# Single and paired substitutions in a helical minibinder against a cyanobacterial GAF domain

## The binding problem

The site examined here asks one small protein to satisfy several kinds of chemistry at once. Acidic and basic side chains lie close together, so a charge that suits one target residue may repel its neighbour. Between them are greasy patches and exposed backbone groups that can take hydrogen bonds. A binder must match each charge, cover the nonpolar surface and leave few polar groups unsatisfied.

The target is a GAF domain-containing protein from Cyanophyceae. GAF domains are a widespread family, many of which bind small molecules or take part in signalling. The binder is a 66-residue minibinder with three helices. All structures and effects below are computed, not measured: each reported effect rests on how favourably a structure prediction model rates the interface.

Target sequence: MQLPAALETVFADNSEPDAIFQALLPALCNELQTDRCFLYLRNPHNQKGKVAYCWRRSAEIPDVTDSEWSKEPESLAAEDPLFSAALQAKPSVYVEDVETANPEVVNLAFERKHFGHRALIHAHLCEDDLLWGILQPCIFGKPRAWSESDRAIITELEQRLTPLAITYVKTVGM

Starting binder sequence: MDDWYRKRAYERALRNDAYMSFVFKELGAEGKTPEEFLEELKKYYGDPGEEAEEIKEAVKEYFEKR

Modelled complex:
């Protein structure tokens, strides 16, 4: 499948995972008209992870980038059902509104406490049922119905980004 | 509250004003003193541990910039 031209250009102009991740997030936010996008990266074999990249449309949007890789606690999946779904390599989750979402799918208190977004995509970068990353574009202040076009873009990005995430995590010595 | 996210929340608040502002608004801290806001932070995220003095100073500086 072809991505929109601005996103194809990111992959055409860059070969290194770091360069792709840095250029992709703003291009994706422009394409989807989202306010923030972050990329959580992890090694499924030692459970160390962090939000490695975060782009924000404006300075008042909270930056959720982490400075250090650290081991995910066993309790995280219990507090964060979106993360639990990702760890199980379930399909990506499209959340139109955290305030009205099924509480078995989205923990509203958790999302408010740590991220502040109103609508989000929780896109799972999985290989052989192992989670290597989560791509998370989001919107503040209002809900969003995610279109078939939005979903098609995210589905293609899951396929293209997963091998890059694996390469990145292995290269940094995780 | 998960210790992992608590540590990250404090670390983010130390690194950027946007995250501090986000927490300030979430806690409804308009009209509070720096000391009162610190107490709300601890109730919400828990004990900052080794970062306690840094967080205290960052909150103080945030209030001075407002």
């Amino acid at each position: 499948m072809q991505l929109p031209a601005a996103l194809e250009t990111v992959f055409a102009d860059n070969s290194e995972p770091d360069a792709i991740f840095q250029a992709l997030l703003p291009a994706l936010c422009n394409e989807l008209q989202t306010d923030r996008c972050f990329l959580y990266l992890r090694n499924p074999h030692n459970q160390k992870g962090k939000v490695a990249y975060c782009w924000r449309r404006s300075a008042e949007i909270p930056d959720v980038t982490d400075s250090e890789w650290s081991k995910e606690p066993e309790s995280l999946a219990a507090e964060d059902p979106l993360f639990s779904a990702a760890l199980q390599a379930k399909p990506s989750v499209y959340v139109e509104d955290v305030e009205t979402a099924n509480p078995e799918v989205v923990n509203l208190a958790f999302e408010r406490k740590h991220f502040g977004h109103r609508a989000l995509i929780h896109a799972h970068l999985c290989e052989d049922d192992l989670l290597w990353g989560i791509l998370q574009p989001c919107i503040f202040g209002k809900p969003r119905a995610w279109s078939e076009s939005d979903r098609a873009i995210i589905t293609e990005l899951e396929q293209r980004l997963t091998p890059l995430a694996i390469t990145y995590v292995k290269t940094v010595g995780m | 509250m998960d210790d992992w996210y608590r540590k990250r929340a404090y670390e983010r608040a130390l690194r950027n004003d946007a995250y501090m502002s986000f927490v300030f608004k979430e806690l409804g801290a308009e009209g509070k003193t720096p000391e009162e806001f610190l107490e709300e932070l601890k109730k919400y995220y828990g004990d900052p541990g080794e970062e306690a003095e840094e967080i205290k100073e960052a909150v103080k500086e945030y209030f001075e910039k407002r």

In the starting model, binder helix 1 carries W4, Y5, R8, R12 and R15. W4 and Y5 cover target residues around P73, L76 and F110, while R8 and R12 both pair with the acid D66. Binder helix 2 places A18, Y19 and F22 near target residues E60, P62 and H114. Binder helix 3 brings Y44 and Y45 to target K113. Each trial below is compared with the working design, meaning the best design so far.

## Trial 1: R8E/Y44R

Binder R8 forms a salt bridge with target D66, hydrogen bonds to S70 and to the backbone of G49 and E68, and lies against K50. Binder Y44 packs on target K113 and bonds to it through its own backbone. If this binder is edited by R8E/Y44R, it is predicted to bind the target far less strongly. The working design stays unchanged. The model offers no dependable placement for either new side chain. One likely factor is that glutamate brings negative charge to an acidic part of the target, but the pair does not separate the two effects.

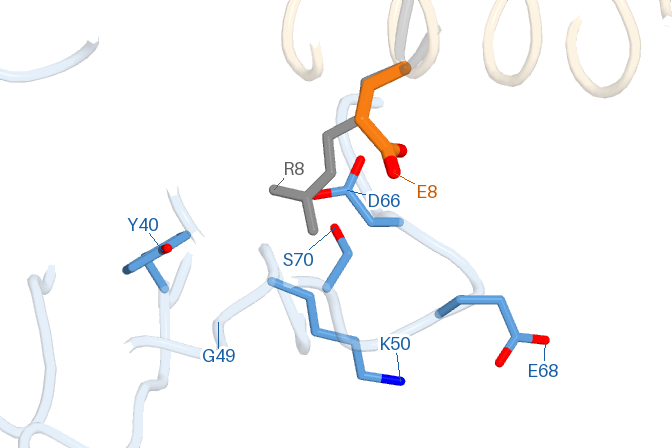
Close-up of R8E laid onto the earlier design's pose, with the old side chain in gray, the new one in orange and target residues including K50, D66 and S70 in blue. Here and below, any dashes link polar atoms that lie close in one sampled model; some don't hold up in repeat predictions, and the text doesn't count them.

## Trial 2: Y44K

This substitution tests Y44 alone, at the same contact with target K113. Should Y44K be adopted, the target is expected to be held more weakly, so the working design is kept. K44 still packs on K113, but the backbone hydrogen bond is gone. Elsewhere, binder Y5 gains contact with target E79, while M1 and D2 lose packing. A probable reason is that lysine replaces an aromatic ring with a positive charge beside another lysine.

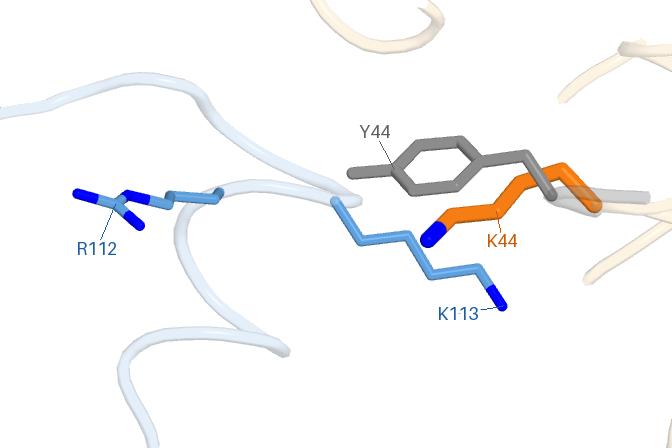
Close-up of Y44K with target residues R112 and K113.

## Trial 3: A18R

Binder A18, on helix 2, is a small residue resting against target E60. The interaction made by the A18R variant is predicted to lose a great deal of strength against the working design, which carries on as before. No reliable position emerges for the arginine, so its contacts cannot be described. Its charge is opposite to that of E60, which suggests that size, not charge, is the difficulty.

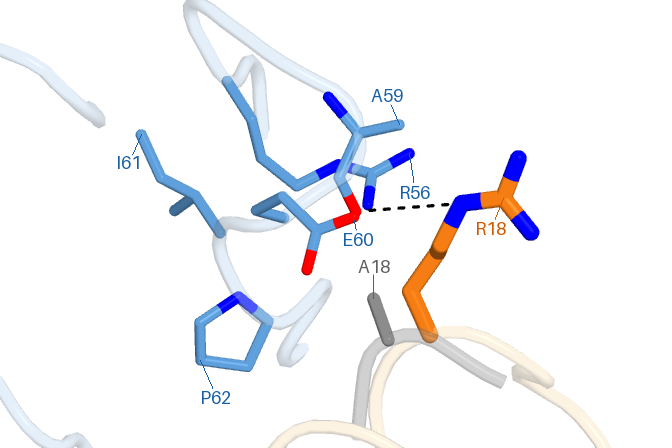
Close-up of A18R with target residues including E60, I61 and P62.

## Trial 4: R8E/Y19H

R8 again starts from its salt bridge with target D66 and its surrounding hydrogen bonds. Binder Y19 packs on target P62 and V64, and its side chain bonds to the backbone of H114. As modelled, R8E/Y19H is a large loss for binding, and neither substitution is retained. The variant's pose is too uncertain to read new contacts from. Losing the positive charge opposite D66 is a plausible contributor, though Y19H could also account for some of the effect.

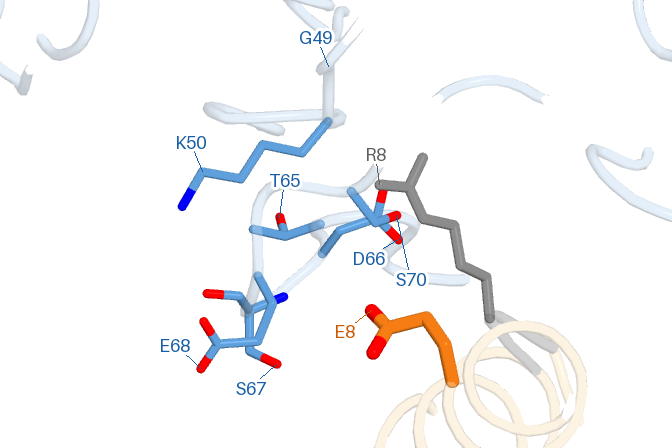
Close-up of R8E laid onto the earlier design's pose, with target residues including K50, D66 and E68.

## Trial 5: F22M

Binder F22 packs on a run of target residues: P62, K113, H114, F115 and G116. The binder bearing F22M is predicted to engage the target more tightly than the working design does, and it becomes the new working design. M22 keeps all of those contacts except K113. Nearby, A18 now also reaches target I61 and P62, and N16 packs on D63. D2 gives up a hydrogen bond to S75 but also leaves the neighbourhood of the like-charged E79. Methionine is nonpolar and flexible, which may let it keep the greasy contact while its neighbours settle closer.

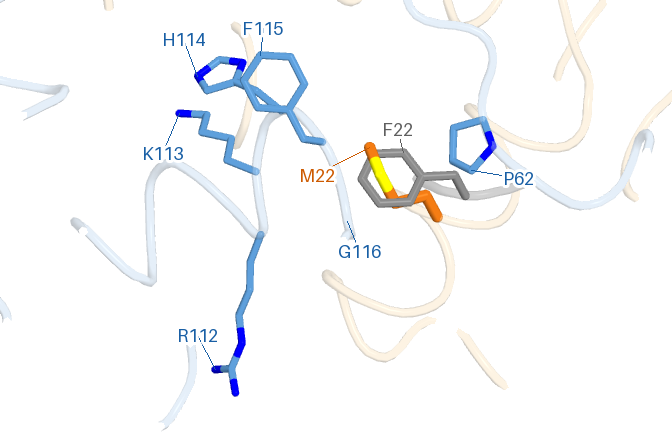
Close-up of F22M with target residues including P62, K113, H114 and F115.

## Trial 6: Y5F/Y19F

Each substitution removes one hydroxyl group. Binder Y5 packs on target L76, E79, F110 and H114; Y19 packs on P62 and V64 and bonds to the backbone of H114. If the working design is edited by Y5F/Y19F, it is predicted to bind the target more strongly, and both substitutions are carried forward. F5 keeps all four of its contacts. F19 keeps only P62, and losses elsewhere include R8 packing on K50. The gain may come from no longer burying polar hydroxyls, but the trial does not show which position supplies it.

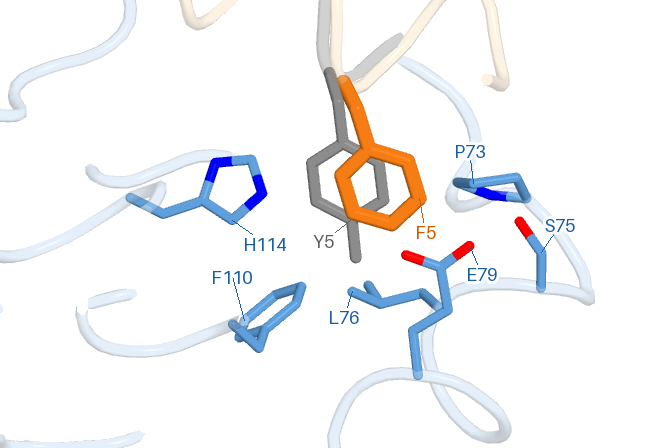
Close-up of Y5F with target residues including L76, E79, F110 and H114.

## Trial 7: A18I/E26R

In the working design, binder A18 packs on target E60, I61 and P62, and binder E26 packs on target R112. Should A18I/E26R be adopted, the target is expected to be held far more weakly, so A18 and E26 both remain. The modelled pose is not firm enough to assign new contacts. Arginine at position 26 would put like charge near R112, and isoleucine adds bulk at position 18; either could contribute.

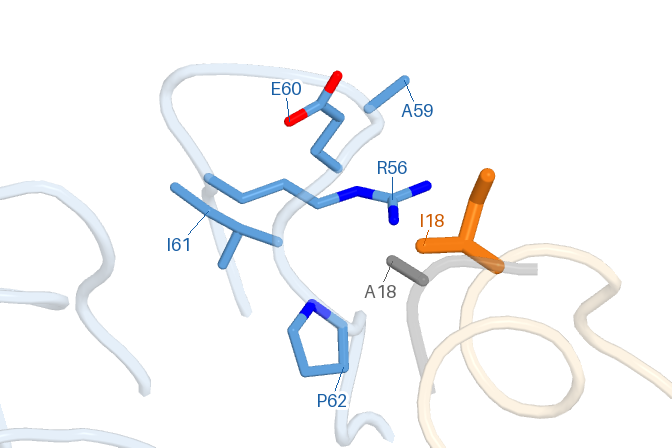
Close-up of A18I with target residues including E60, I61 and P62.

## Trial 8: N16D/E26Q

Binder N16, in the loop between helices 1 and 2, packs on target D63 and bonds to its backbone. E26 packs on target R112. The interaction made by the N16D/E26Q variant is predicted to gain strength over the working design, and both substitutions are carried forward. D16 keeps its contacts with D63 and adds a salt bridge with target R56, while Q26 bonds to the backbone of R112. M22 gives up F115 and G116. The new pairing of opposite charges is a likely contributor, although the two substitutions are not tested apart.

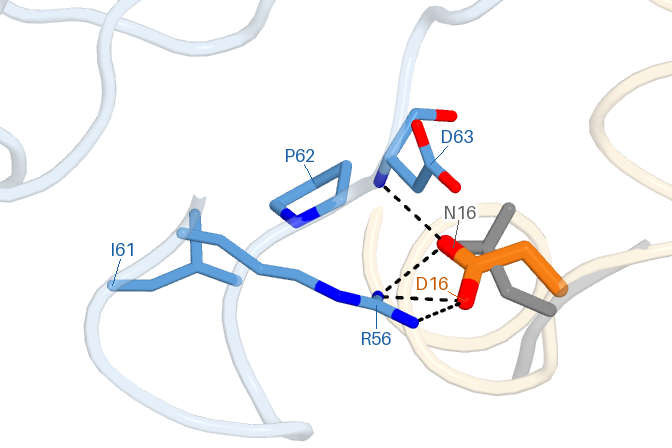
Close-up of N16D with target residues R56, I61, P62 and D63.

## Trial 9: V23L/K25D

Neither V23 nor K25, both on binder helix 2, has a lasting contact with the target. As modelled, V23L/K25D is a loss for binding, and the working design is unchanged. L23 only grazes target K113, and D25 touches nothing. F19 gains V64, but W4 loses E72 and Y44 loses its backbone hydrogen bond to K113. These shifts accompany the loss without showing which substitution causes it.

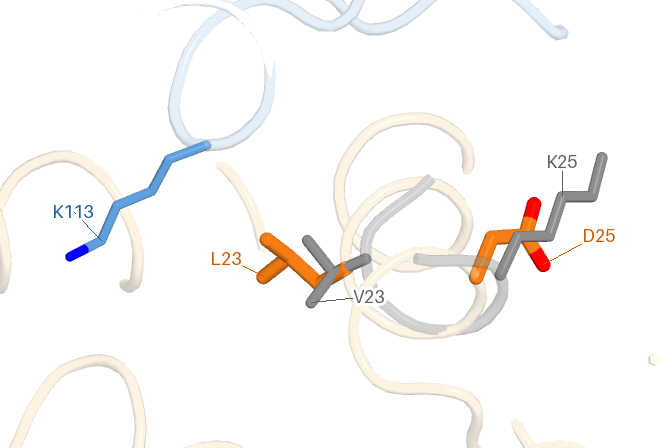
Close-up of V23L and K25D with target residue K113.

## Trial 10: R15K/V23L

Binder R15, on helix 1, lightly touches target S67, and V23 has no lasting contact. The binder bearing R15K/V23L is predicted to engage the target less tightly than the working design does, so neither substitution is kept. K15 gains a hydrogen bond to the backbone of T65, and L23 again grazes K113. W4 loses its bond to the backbone of K71, and Y44 once more loses its backbone bond to K113. The new lysine contact evidently does not make up for the rest.

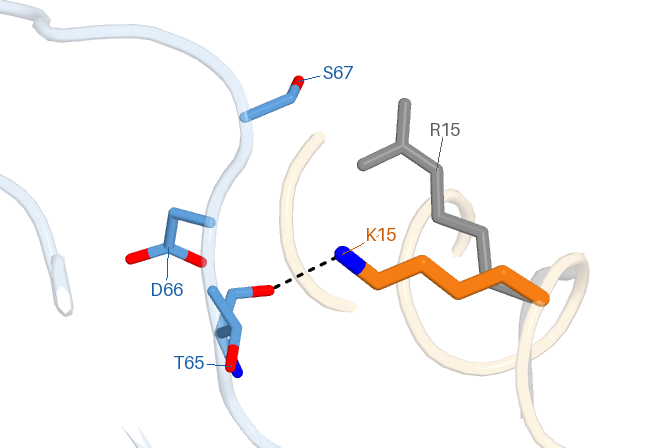
Close-up of R15K with target residues T65, D66 and S67.

## Trial 11: D3E/R15K

Binder D3 has no lasting target contact, and R15 still only brushes S67. If the working design is edited by D3E/R15K, it is predicted to bind the target about as strongly, and it is left as it is. E3 also stays clear of the target, while K15 again bonds to the backbone of T65. Both substitutions preserve charge, which fits the small effect.

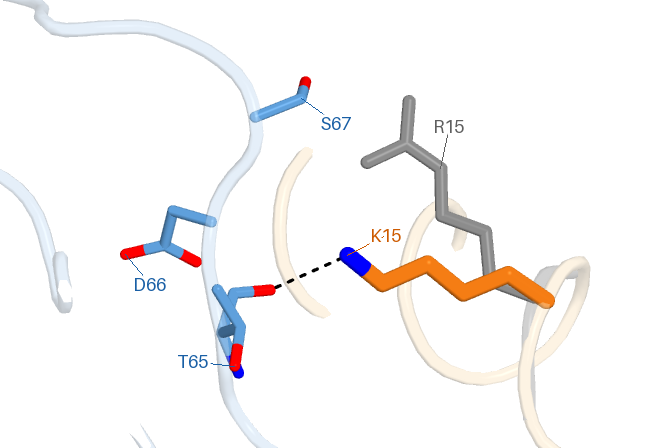
Close-up of R15K with target residues T65, D66 and S67.

## Trial 12: W4V/R8Y

Binder W4 packs on target E72, P73 and L76 and bonds to S70 and the backbone of K71. R8 holds its salt bridge with D66, bonds to S70 and the backbone of G49, and packs on K50. Should W4V/R8Y be adopted, the target is expected to be held far more weakly; W4 and R8 stay. The new contacts cannot be placed with confidence. Valine is much smaller than tryptophan, and tyrosine cannot replace arginine's charge, so either change could be costly.

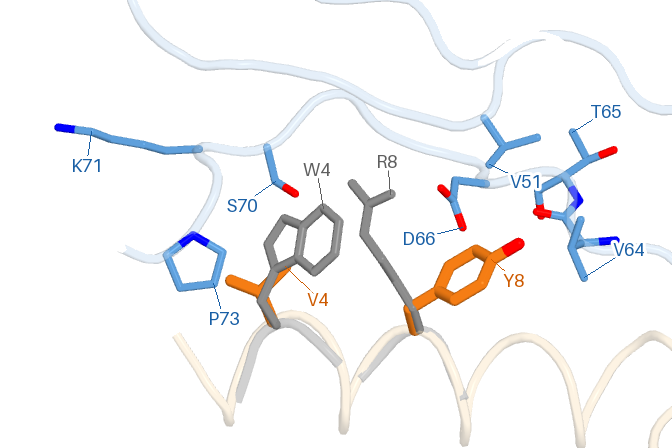
Close-up of W4V and R8Y laid onto the earlier design's pose, with target residues including D66, S70, K71 and P73.

## Trial 13: W4Q/E11Q

W4 begins with the same broad contact, while binder E11 barely reaches target S67. The interaction made by the W4Q/E11Q variant is predicted to lose a great deal of strength against the working design, which is retained. No trustworthy pose is available for the new side chains. Because E11 has so little contact, the loss of the large aromatic W4 is the likelier cause, though this pair cannot prove it.

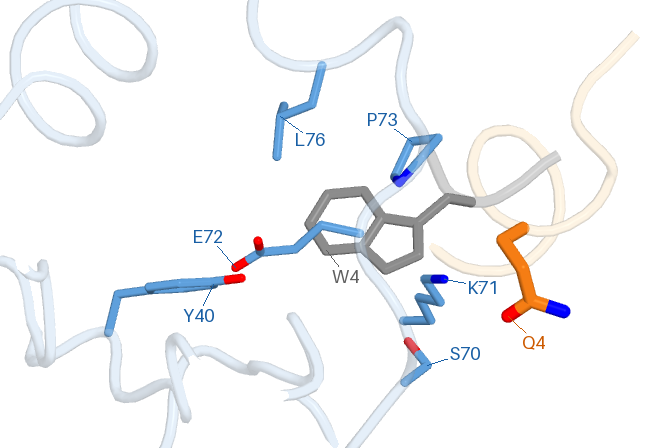
Close-up of W4Q laid onto the earlier design's pose, with target residues including S70, K71, P73 and L76.

## Trial 14: R8Y/Q26L

R8 is again tested at its salt bridge with target D66, together with Q26, whose side chain bonds to the backbone of R112. As modelled, R8Y/Q26L is a large loss for binding, and neither substitution enters the working design. The model leaves the variant's position unsettled. Tyrosine lacks the positive charge that D66 favours, and leucine cannot form the hydrogen bond made by glutamine; their shares remain unknown.

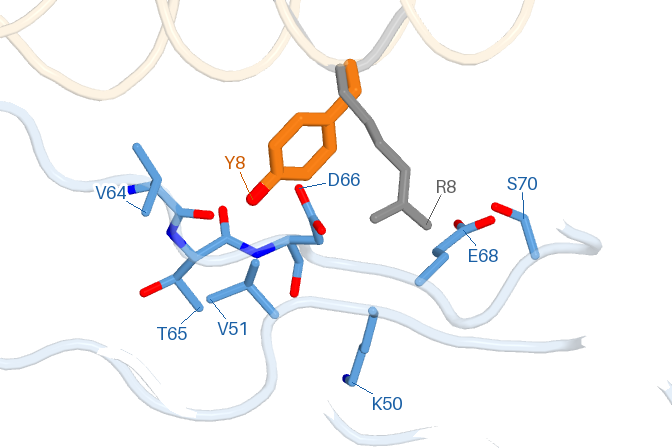
Close-up of R8Y laid onto the earlier design's pose, with target residues including K50, D66, E68 and S70.

## Trial 15: F19S/M22G

Binder F19 and M22 both pack on target P62. The binder bearing F19S/M22G is predicted to engage the target far less tightly than the working design does, so both nonpolar side chains stay. S19 merely skims P62 and D63, and G22 makes no lasting contact. R8 also loses its bond to the backbone of G49 and its packing on K50. Removing two nonpolar side chains from the same patch probably explains much of the loss.

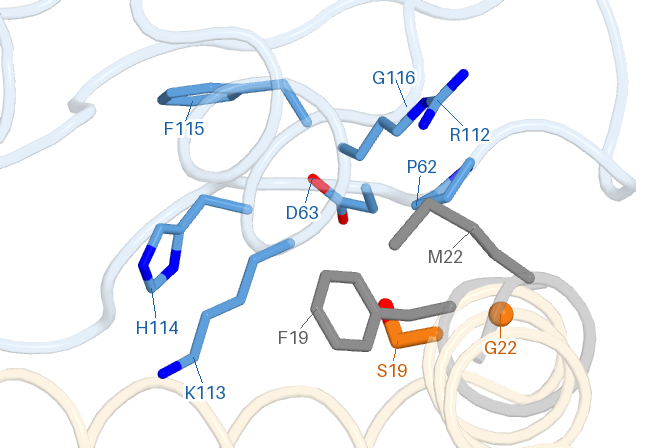
Close-up of F19S and M22G with target residues including P62, D63, K113 and F115.

## Trial 16: Y44Q/Y45G

Both binder tyrosines pack on target K113. Y44 bonds to it through the binder backbone, and the side chain of Y45 bonds to the K113 backbone. If the working design is edited by Y44Q/Y45G, it is predicted to bind the target far less strongly, and the tyrosines are kept. Neither new residue holds a contact. M22 regains H114 and F115, but this does not compensate. The loss of both aromatic rings is the simplest explanation, with no way to divide it between them.

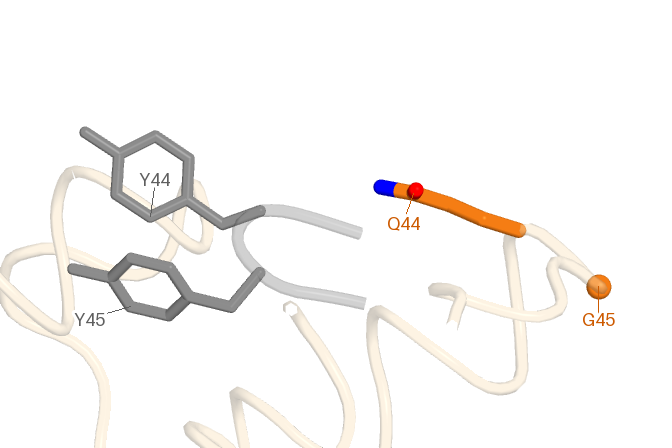
Close-up of Y44Q and Y45G, with the old binder laid onto the new pose and no target residue close enough to be drawn.

## Trial 17: A18E/Y44M

A18 packs on target E60 and I61, and Y44 keeps its usual contact with K113. Should A18E/Y44M be adopted, the target is expected to be held far more weakly, and the working design stands. E18 touches E60, I61 and P62, while M44 packs on K113 without the backbone hydrogen bond. More contact is therefore not better here. Glutamate is larger than alanine and shares the charge of E60, but Y44M may also contribute.

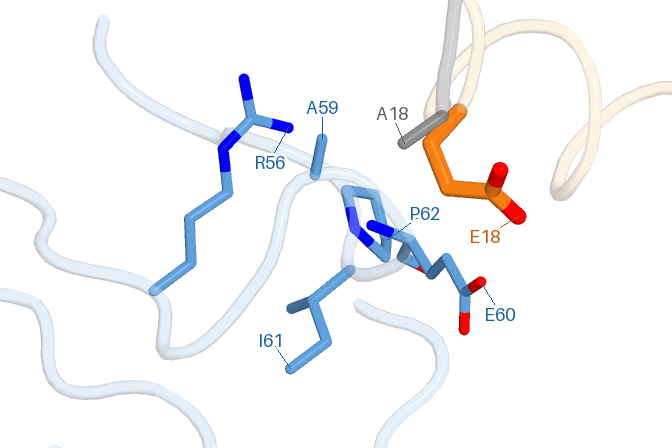
Close-up of A18E with target residues including E60, I61 and P62.

## Trial 18: F5D

Binder F5 packs on target L76, E79, F110 and H114, and here it is changed alone. The interaction made by the F5D variant is predicted to lose a great deal of strength against the working design, so F5 remains. D5 keeps only H114 and sits near the like-charged E79. W4 and R8 also lose hydrogen bonds to the target backbone. An acid is a poor substitute for an aromatic ring beside L76 and F110, and E79 probably adds repulsion.

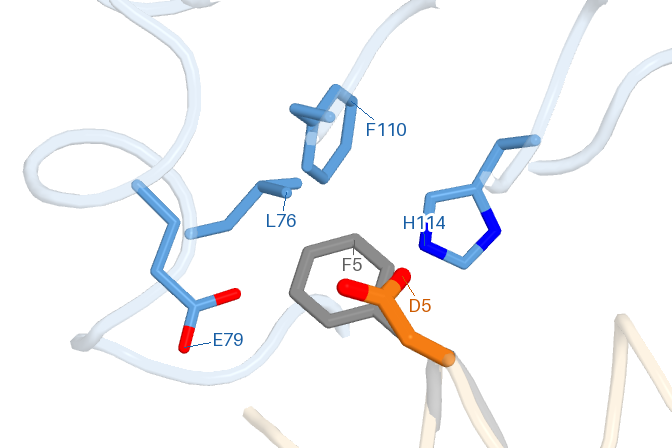
Close-up of F5D with target residues L76, E79, F110 and H114.

## Trial 19: W4Q/F19Q

W4 covers target E72, P73 and L76 and bonds to S70 and the K71 backbone; F19 packs on P62. As modelled, W4Q/F19Q is a large loss for binding, and neither substitution is adopted. Q4 scarcely meets S70 and K71, and Q19 scarcely meets P62 and K113. Two polar side chains replace two aromatic ones, which likely weakens the nonpolar contact, though the shares cannot be separated.

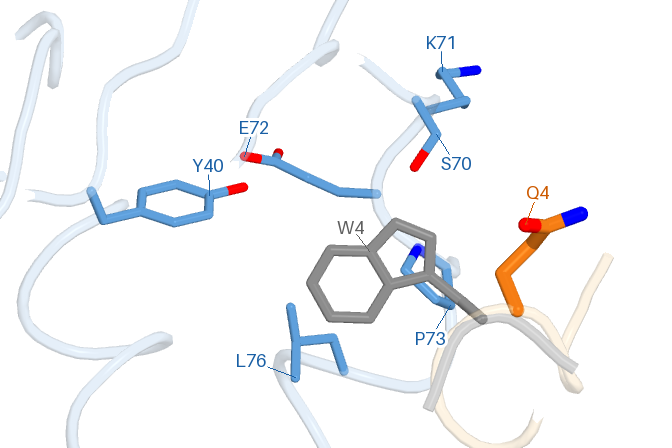
Close-up of W4Q with target residues including S70, K71, P73 and L76.

## The best design

The best design overall is the one formed in trial 8. It carries Y5F, N16D, Y19F, F22M and E26Q, and is predicted to bind far more strongly than the starting binder. Whether it binds in reality is unknown.

Final binder sequence: MDDWFRKRAYERALRDDAFMSMVFKQLGAEGKTPEEFLEELKKYYGDPGEEAEEIKEAVKEYFEKR

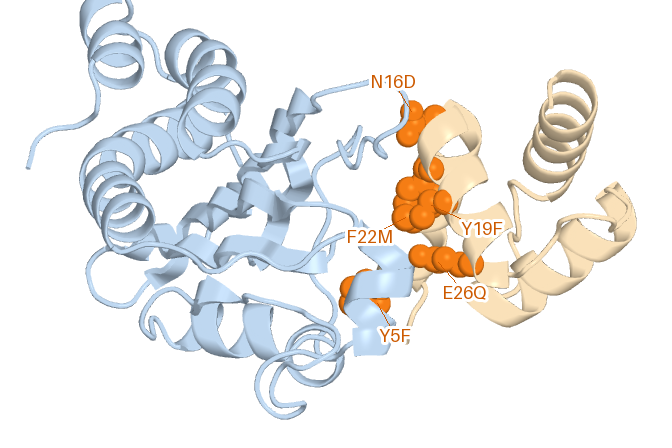
The whole final complex, with the target in pale blue, the binder in pale orange and the side chains that differ from the start shown as orange spheres.

## What this target wants from a binder

The predictions favor a nonpolar aromatic residue at binder position 5, against target L76 and F110. Phenylalanine serves there, and the single change to aspartate is strongly disfavored. Tryptophan at position 4 appears equally important: every variant that removes it fares far worse, though always alongside another substitution.

Position 8 favors arginine, whose positive charge meets target D66. Glutamate and tyrosine both accompany large losses, again only in pairs. R12 makes a similar salt bridge but is never varied, so its importance is inferred from contacts alone. At position 16, aspartate is favored for its pairing with target R56, with some credit possibly due to glutamine at position 26.

On helix 2, position 18 favors a small residue. Arginine alone is strongly disfavored, and isoleucine and glutamate fare no better in pairs. Positions 19 and 22 favor nonpolar side chains near target P62: phenylalanine at 19 and methionine at 22. Position 23 is best left as valine, since leucine appears in two losing pairs, one of them with an R15K change that is nearly neutral beside D3E.

On helix 3, tyrosine is favored at position 44 against target K113; lysine alone is worse there. Tyrosine at 45 probably helps too, but is tested only together with 44. Overall, the predictions advise against acids near D66 or E79, bulk at position 18, and polar or very small replacements for the side chains that cover the nonpolar patches.